# Tuning a nanobody against a bacterial integrase

The starting design is a 126-residue nanobody that rests its three binding loops, CDR1 to CDR3, on a mostly helical patch of an integrase from the Rhizobium/Agrobacterium group. All structures and outcomes here are computed predictions, not laboratory measurements.

Target sequence, possibly a single domain: MSRLAKLEKAWVKASAEERLLFLKRVATQDVDLWSAIDPDRQQLIADGRYLLPSTVTRIERIMAKRSIRPDEVTAEIGFPGEGKTLIRALAKGASLRLAMVKALDAWLKRQALRGS

Starting nanobody: QVQLQESGGGLVAAGGSLRLSCAASGNIGAFGSLGWYRQAPGKERELVASINYEDDTNYADSVKGRFTISRDNAKNTVYLAMASLKPEDTAVYYCAALLSWARANGPLRPEDVDYWGQGTQVTVSS

Numbering runs sequentially along each chain, not by an antibody scheme. In CDR3, Trp101 lies against the target's Glu60, Met63, Pro70, Ile87, Leu90 and Ala91, and both its backbone and that of Ala102 hydrogen-bond to Glu60. From the same loop, Leu99 touches target Ala64, and Asn105 bonds to the backbone of target Ala91.

CDR2 sets Tyr53 against target Ile87 and Ala91, while its Glu54 forms a salt bridge with target Lys92. CDR1 reaches target Ser67 through Asn27. Each round mutates the best design so far, called the template.

## Round 1: N27F+L99A

What happens when CDR1 gains a phenyl ring and CDR3 has a leucine trimmed? N27F+L99A comes out behind in the prediction and is dropped. Phenylalanine cannot reproduce Asn27's side-chain hydrogen bonding, and alanine offers target Ala64 less surface. Either could matter, but the variant has no reliable pose to inspect.

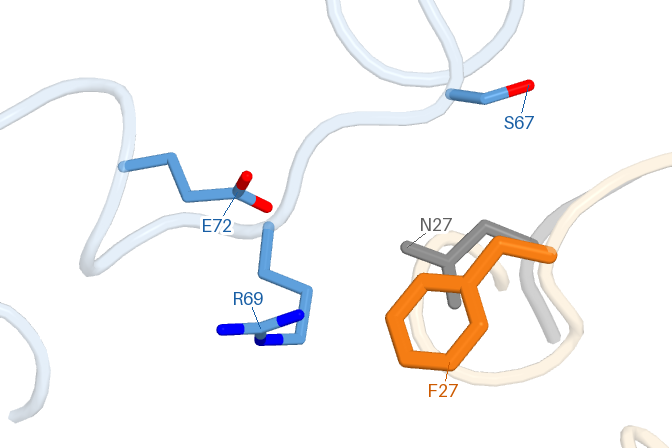
N27F overlaid on the earlier pose near target Ser67, Arg69 and Glu72, with the old side chain gray, the new one orange and target residues blue. Throughout, dashed lines are the polar contacts of just the one model drawn; the text counts only contacts that most of the models share.

## Round 2: N27L+Y53M

How do two greasy, nonaromatic replacements fare? N27L+Y53M falls far behind the template, with no dependable placement. It removes both the amide beside target Ser67 and the ring covering target Ile87 and Ala91. Flexible methionine may be a poor substitute for that flat ring, though its effect is not isolated.

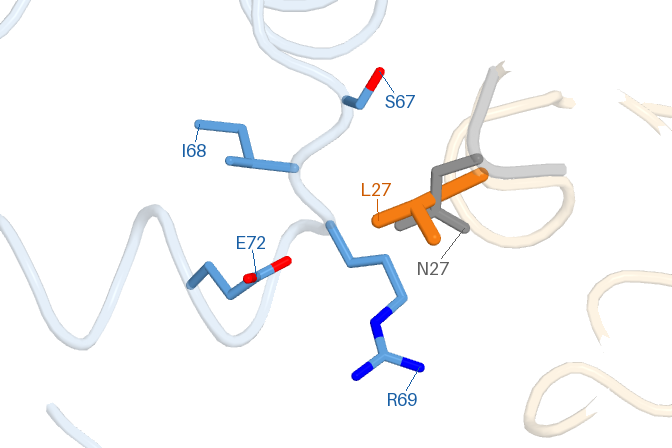
N27L beside target Ser67, Ile68, Arg69 and Glu72.

## Round 3: L99R+A102P

What do arginine and proline do in CDR3? The prediction puts L99R+A102P far behind, and the starting design stays. Proline has no backbone NH, so it may disrupt the bond from Ala102 to target Glu60, while arginine brings charge to nonpolar target Ala64. The pose is uncertain, so both explanations are inferences.

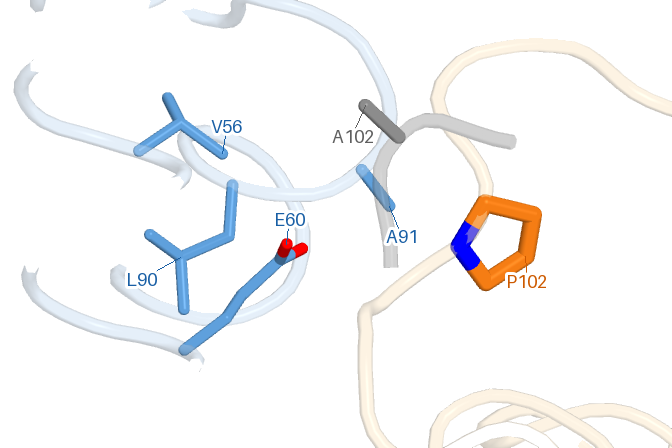
A102P near target Val56, Glu60, Leu90 and Ala91.

## Round 4: L99T+A102R

And with threonine and arginine at those positions? L99T+A102R comes out ahead in the prediction and becomes the template. The smaller Thr99 still touches target Ala64. Arg102 keeps the backbone bond to target Glu60 and adds hydrogen bonds to target Thr57 and the backbone of target Pro53. That longer reach plausibly helps, although threonine may contribute too.

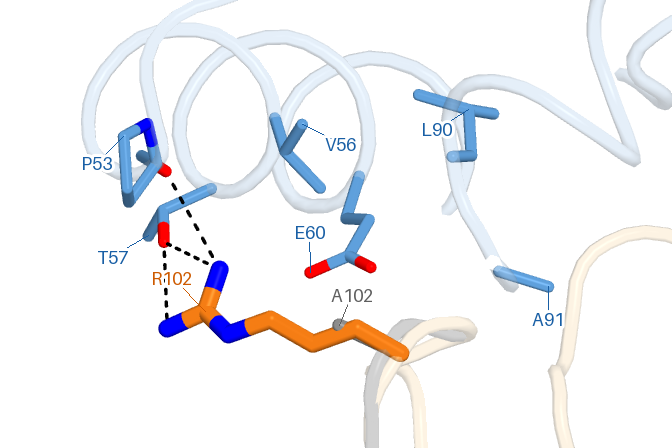
A102R with target Pro53, Thr57, Glu60 and their neighbours.

## Round 5: G26D+E54D

How does an aspartate in each of CDR1 and CDR2 play out? G26D+E54D lands behind the template. Asp26 gains a hydrogen bond to target Ser67, and the nanobody's Ser100 gains one to target Glu60. However, Asp54, one carbon shorter than glutamate, loses the salt bridge to target Lys92. That loss, or the loss of glycine's flexibility, may outweigh the new bonds.

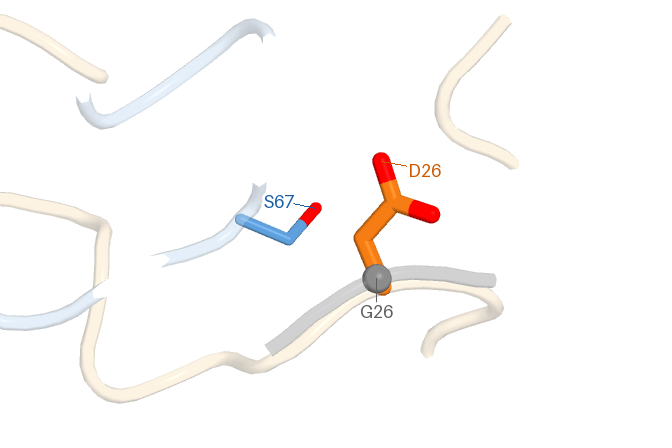
G26D next to target Ser67.

## Round 6: S100K+R102N

What if CDR3's positive charge moves from position 102 to 100? S100K+R102N comes out about level in the prediction, so the template stands. Lys100 only grazes target Glu60, as serine does. Asn102 gives up arginine's hydrogen bonds and leans on target Ala91 instead, suggesting that those bonds are replaceable.

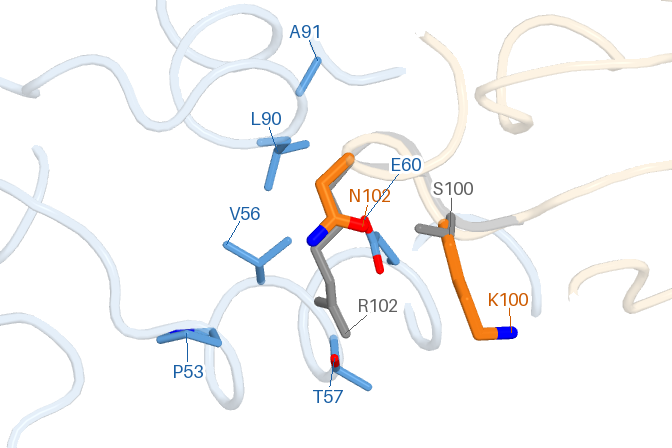
S100K and R102N among target Pro53, Thr57, Glu60 and Ala91.

## Round 7: Y53F+N105F

What comes of swapping two polar side chains for phenylalanine? Y53F+N105F trails far behind, with no convincing pose. Position 53 loses only a hydroxyl, whereas position 105 loses the amide that bonds to the backbone of target Ala91. The second change looks more disruptive, but the pair cannot settle that.

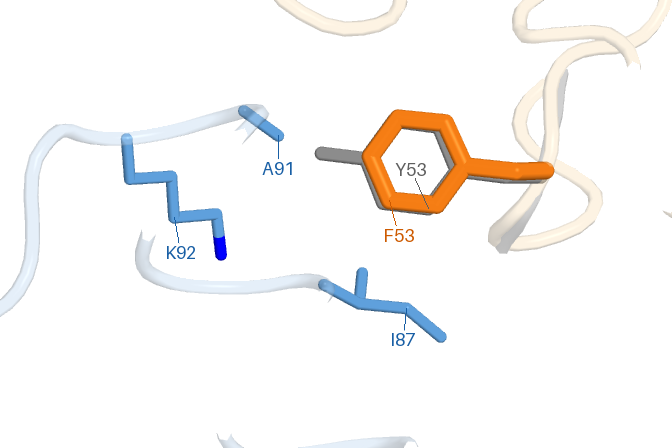
Y53F beside target Ile87, Ala91 and Lys92.

## Round 8: G26T+N27E

How does CDR1 respond to threonine and glutamate side by side? G26T+N27E comes out behind in the prediction and is not kept. The template's Asn27 now touches target Ser67 and Arg69. Glu27 keeps both contacts, adding a salt bridge to that arginine and a backbone hydrogen bond to the serine, which Thr26 also presses against. These richer contacts do not explain the setback.

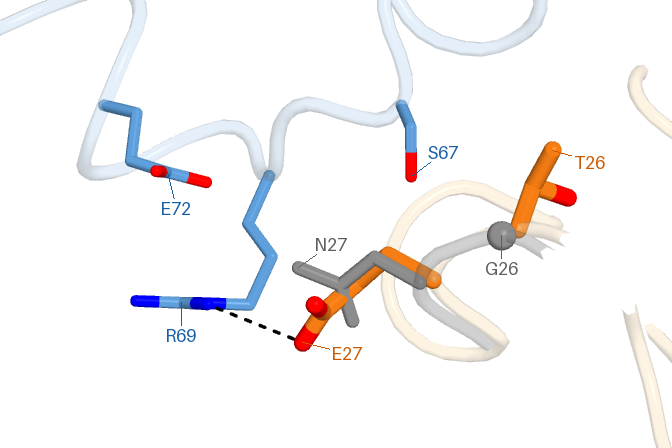
G26T and N27E near target Ser67, Arg69 and Glu72.

## Round 9: A30L+W101Y

What about a larger side chain in CDR1 and a smaller aromatic in CDR3? A30L+W101Y ends up far behind and cannot be placed reliably. Tyrosine may cover too little of the largely nonpolar patch under Trp101. Leucine could also crowd target Ser67, where the nanobody's Ala30 already rests.

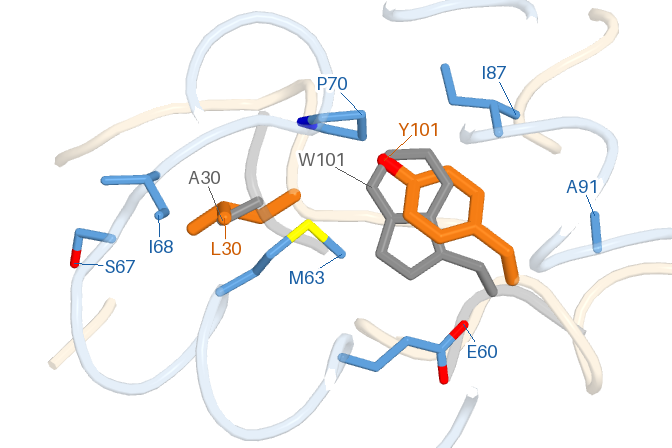
A30L and W101Y with target Glu60, Met63, Ser67, Pro70, Ile87 and Ala91.

## Round 10: N27L+T99Y

Where do leucine at 27 and tyrosine at 99 leave the design? The prediction leaves N27L+T99Y far behind, its pose unresolved. Tyrosine may be too bulky for the spot where Thr99 meets target Ala64, and leucine puts a greasy group beside polar target Ser67 and Arg69.

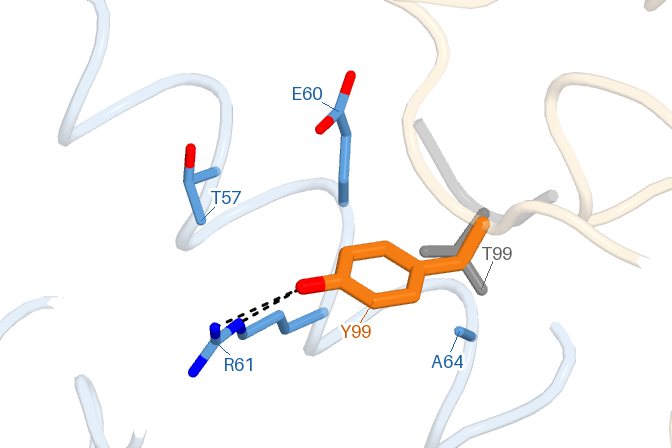
T99Y near target Thr57, Glu60, Arg61 and Ala64.

## Round 11: G29Q+N105L

What if CDR1 gains an amide and CDR3 loses one? G29Q+N105L comes out far behind, again without a trustworthy pose. The template's Gly29 only brushes target Arg69 and Pro70. As in round 7, replacing Asn105 removes a side chain that bonds to the backbone of target Ala91, a plausible cause that neither round isolates.

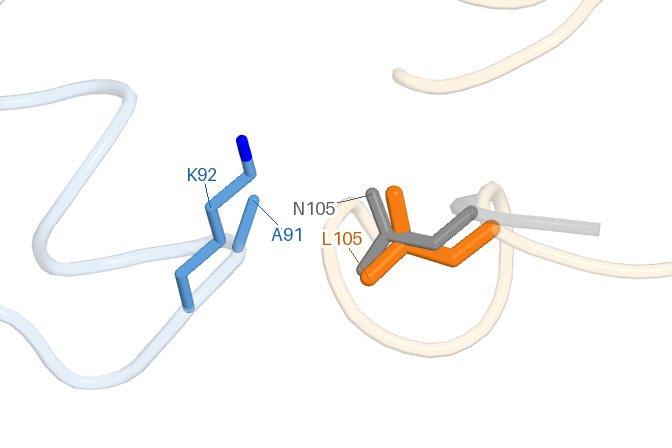
N105L beside target Ala91 and Lys92.

## Round 12: G29R+Y53P

How do arginine in CDR1 and proline in CDR2 fare? G29R+Y53P drops far behind the template, and its placement is uncertain. Proline removes the ring lying on target Ile87 and Ala91 and may reshape CDR2. The nanobody's new Arg29 could also be repelled by target Arg69.

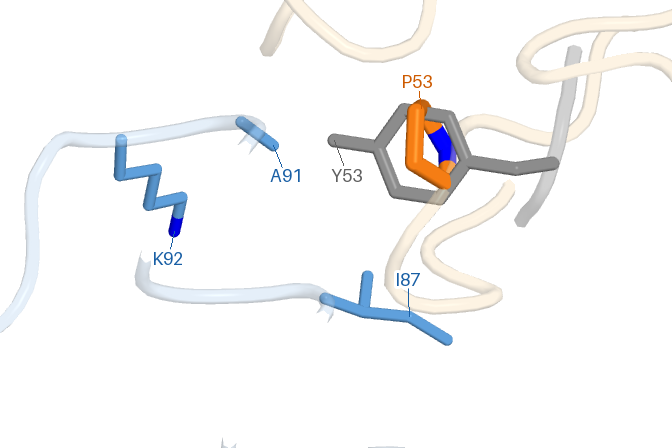
Y53P facing target Ile87, Ala91 and Lys92.

## Round 13: G29M+R109P

What about methionine in CDR1 and proline in CDR3? G29M+R109P moves ahead in the prediction and is the new template. Met29 settles against target Arg69, and the nanobody's Phe31 now meets target Ala64. Position 109 has no steady target contact before or after, so proline might act through loop shape or the removal of a charge.

Meanwhile, Asn27 leaves target Arg69, Glu54 loses its bridge to target Lys92, and Arg102 loses its backbone bond to target Glu60. The new packing may compensate, but neither mutation earns sole credit.

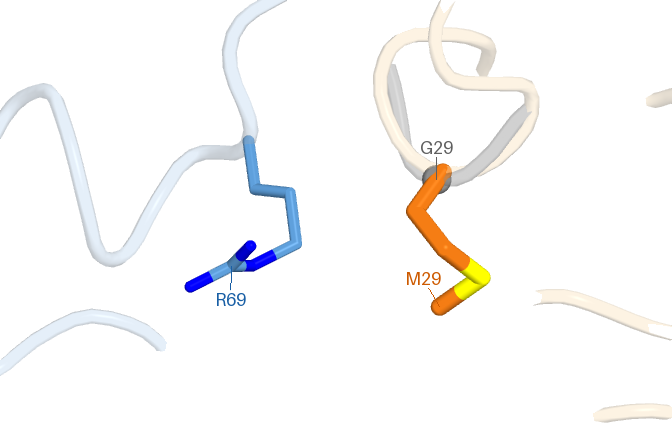
G29M alongside target Arg69.

## Round 14: W101F+R102Q

What follows from shrinking two CDR3 neighbours? W101F+R102Q comes out far behind in the prediction. Phe101 touches the same target residues as tryptophan and keeps the backbone bond to target Glu60. Gln102 rests on target Ala91, replacing an arginine that now only skims the surface, and the nanobody's Phe31 loses target Ala64. The smaller ring may fill the same site less completely, though glutamine could share the blame.

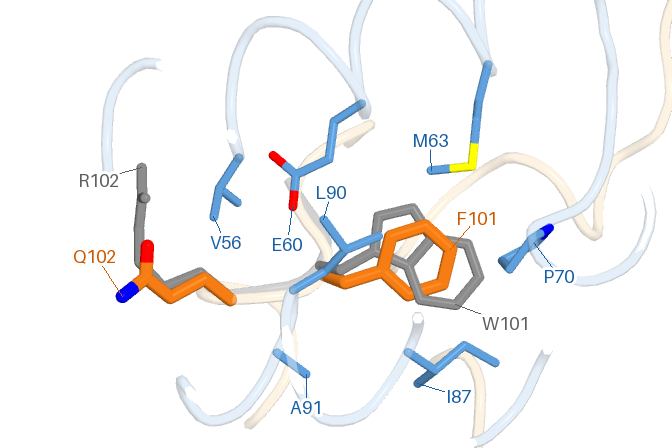
W101F and R102Q among target Glu60, Met63, Pro70, Ile87, Leu90 and Ala91.

## Round 15: G26Q+E54Y

How does the design take larger side chains at 26 and 54? G26Q+E54Y falls far behind, with no reliable pose. The template's Gly26 and Glu54 hardly reach target Ser67 and Lys92, respectively, so lost contacts explain little. Added bulk or reduced backbone freedom may be responsible.

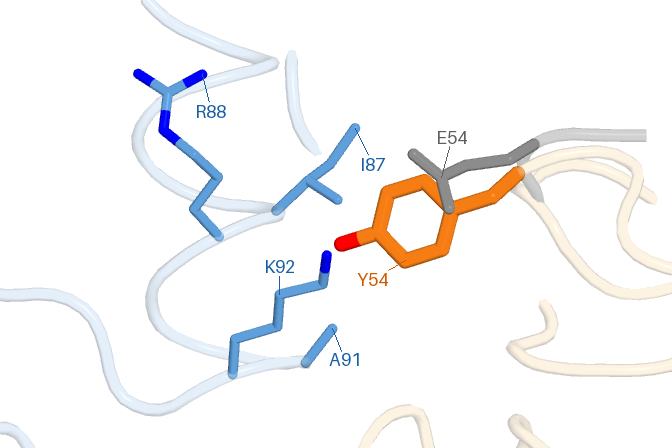
E54Y near target Ile87, Arg88, Ala91 and Lys92.

## Round 16: N27S+S100Y

What happens when position 27 shrinks and position 100 grows? N27S+S100Y lands far behind, leaving the template unchanged. Serine may lose some of Asn27's fit against target Ser67, and tyrosine may crowd target Glu60, which Ser100 merely grazes. The pose is too uncertain to check either idea.

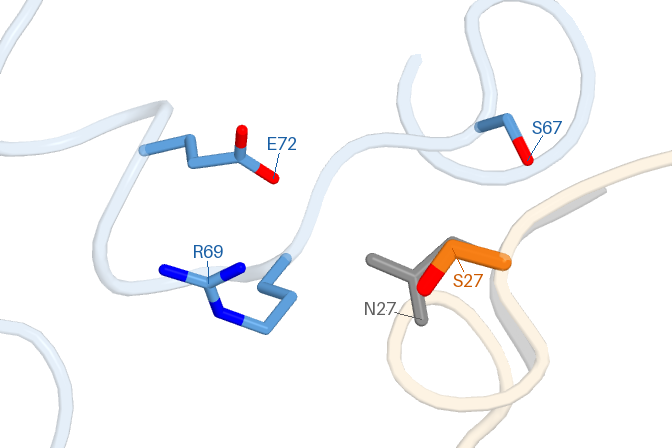
N27S overlaid on the earlier pose beside target Ser67, Arg69 and Glu72.

## Round 17: M29E+V113A

What do an acid in CDR1 and a trimmed valine in CDR3 bring? M29E+V113A comes out ahead in the prediction and is carried forward. Glu29 lies against target Arg69, as methionine does. Their opposite charges may help, although no salt bridge is modelled. Position 113 makes no steady target contact in either design, so the contacts alone do not explain the gain.

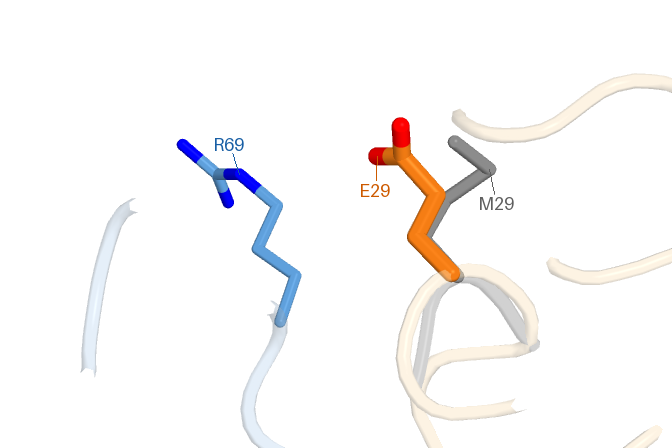
M29E alongside target Arg69.

## The resulting design

The best design carries G29E+L99T+A102R+R109P+V113A. It comes out far ahead of the start in the prediction, with a confidently modelled interface.

Final nanobody: QVQLQESGGGLVAAGGSLRLSCAASGNIEAFGSLGWYRQAPGKERELVASINYEDDTNYADSVKGRFTISRDNAKNTVYLAMASLKPEDTAVYYCAALTSWRRANGPLPPEDADYWGQGTQVTVSS

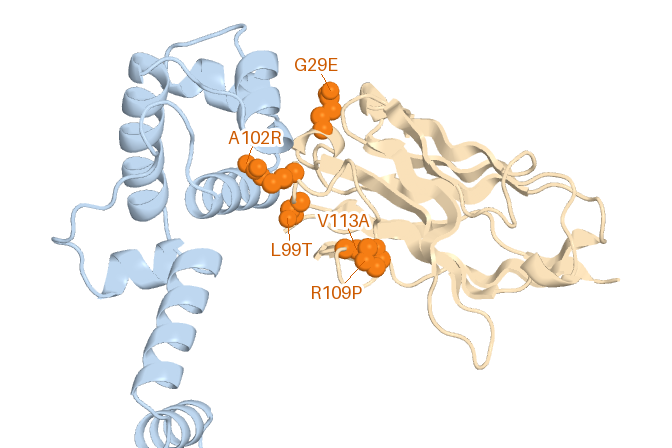
The final complex, with the target pale blue, the nanobody pale orange and side chains that differ from the start shown as orange spheres.

## What this target wants from a binder

The predictions favor broad aromatic coverage of the target's helices: Trp101 across the patch around target Met63, Pro70, Ile87 and Leu90, its backbone bonded to target Glu60, and Tyr53 on target Ile87 and Ala91. Compact Thr99 and aromatic Phe31 cover target Ala64.

Along the target's loop, they favor polar Asn27 and small Ala30 against target Ser67, and a side chain at 29 that lies against target Arg69, with glutamate in the best design. The Glu54 salt bridge and the Arg102 hydrogen bonds appear dispensable.

The predictions argue against smaller rings at 101, bulk at 99, proline at 102, hydrophobic residues at 105, and replacing Gly26, Asn27 or Tyr53. Every mutation is tested with a partner, so these are leads about individual positions, not isolated effects.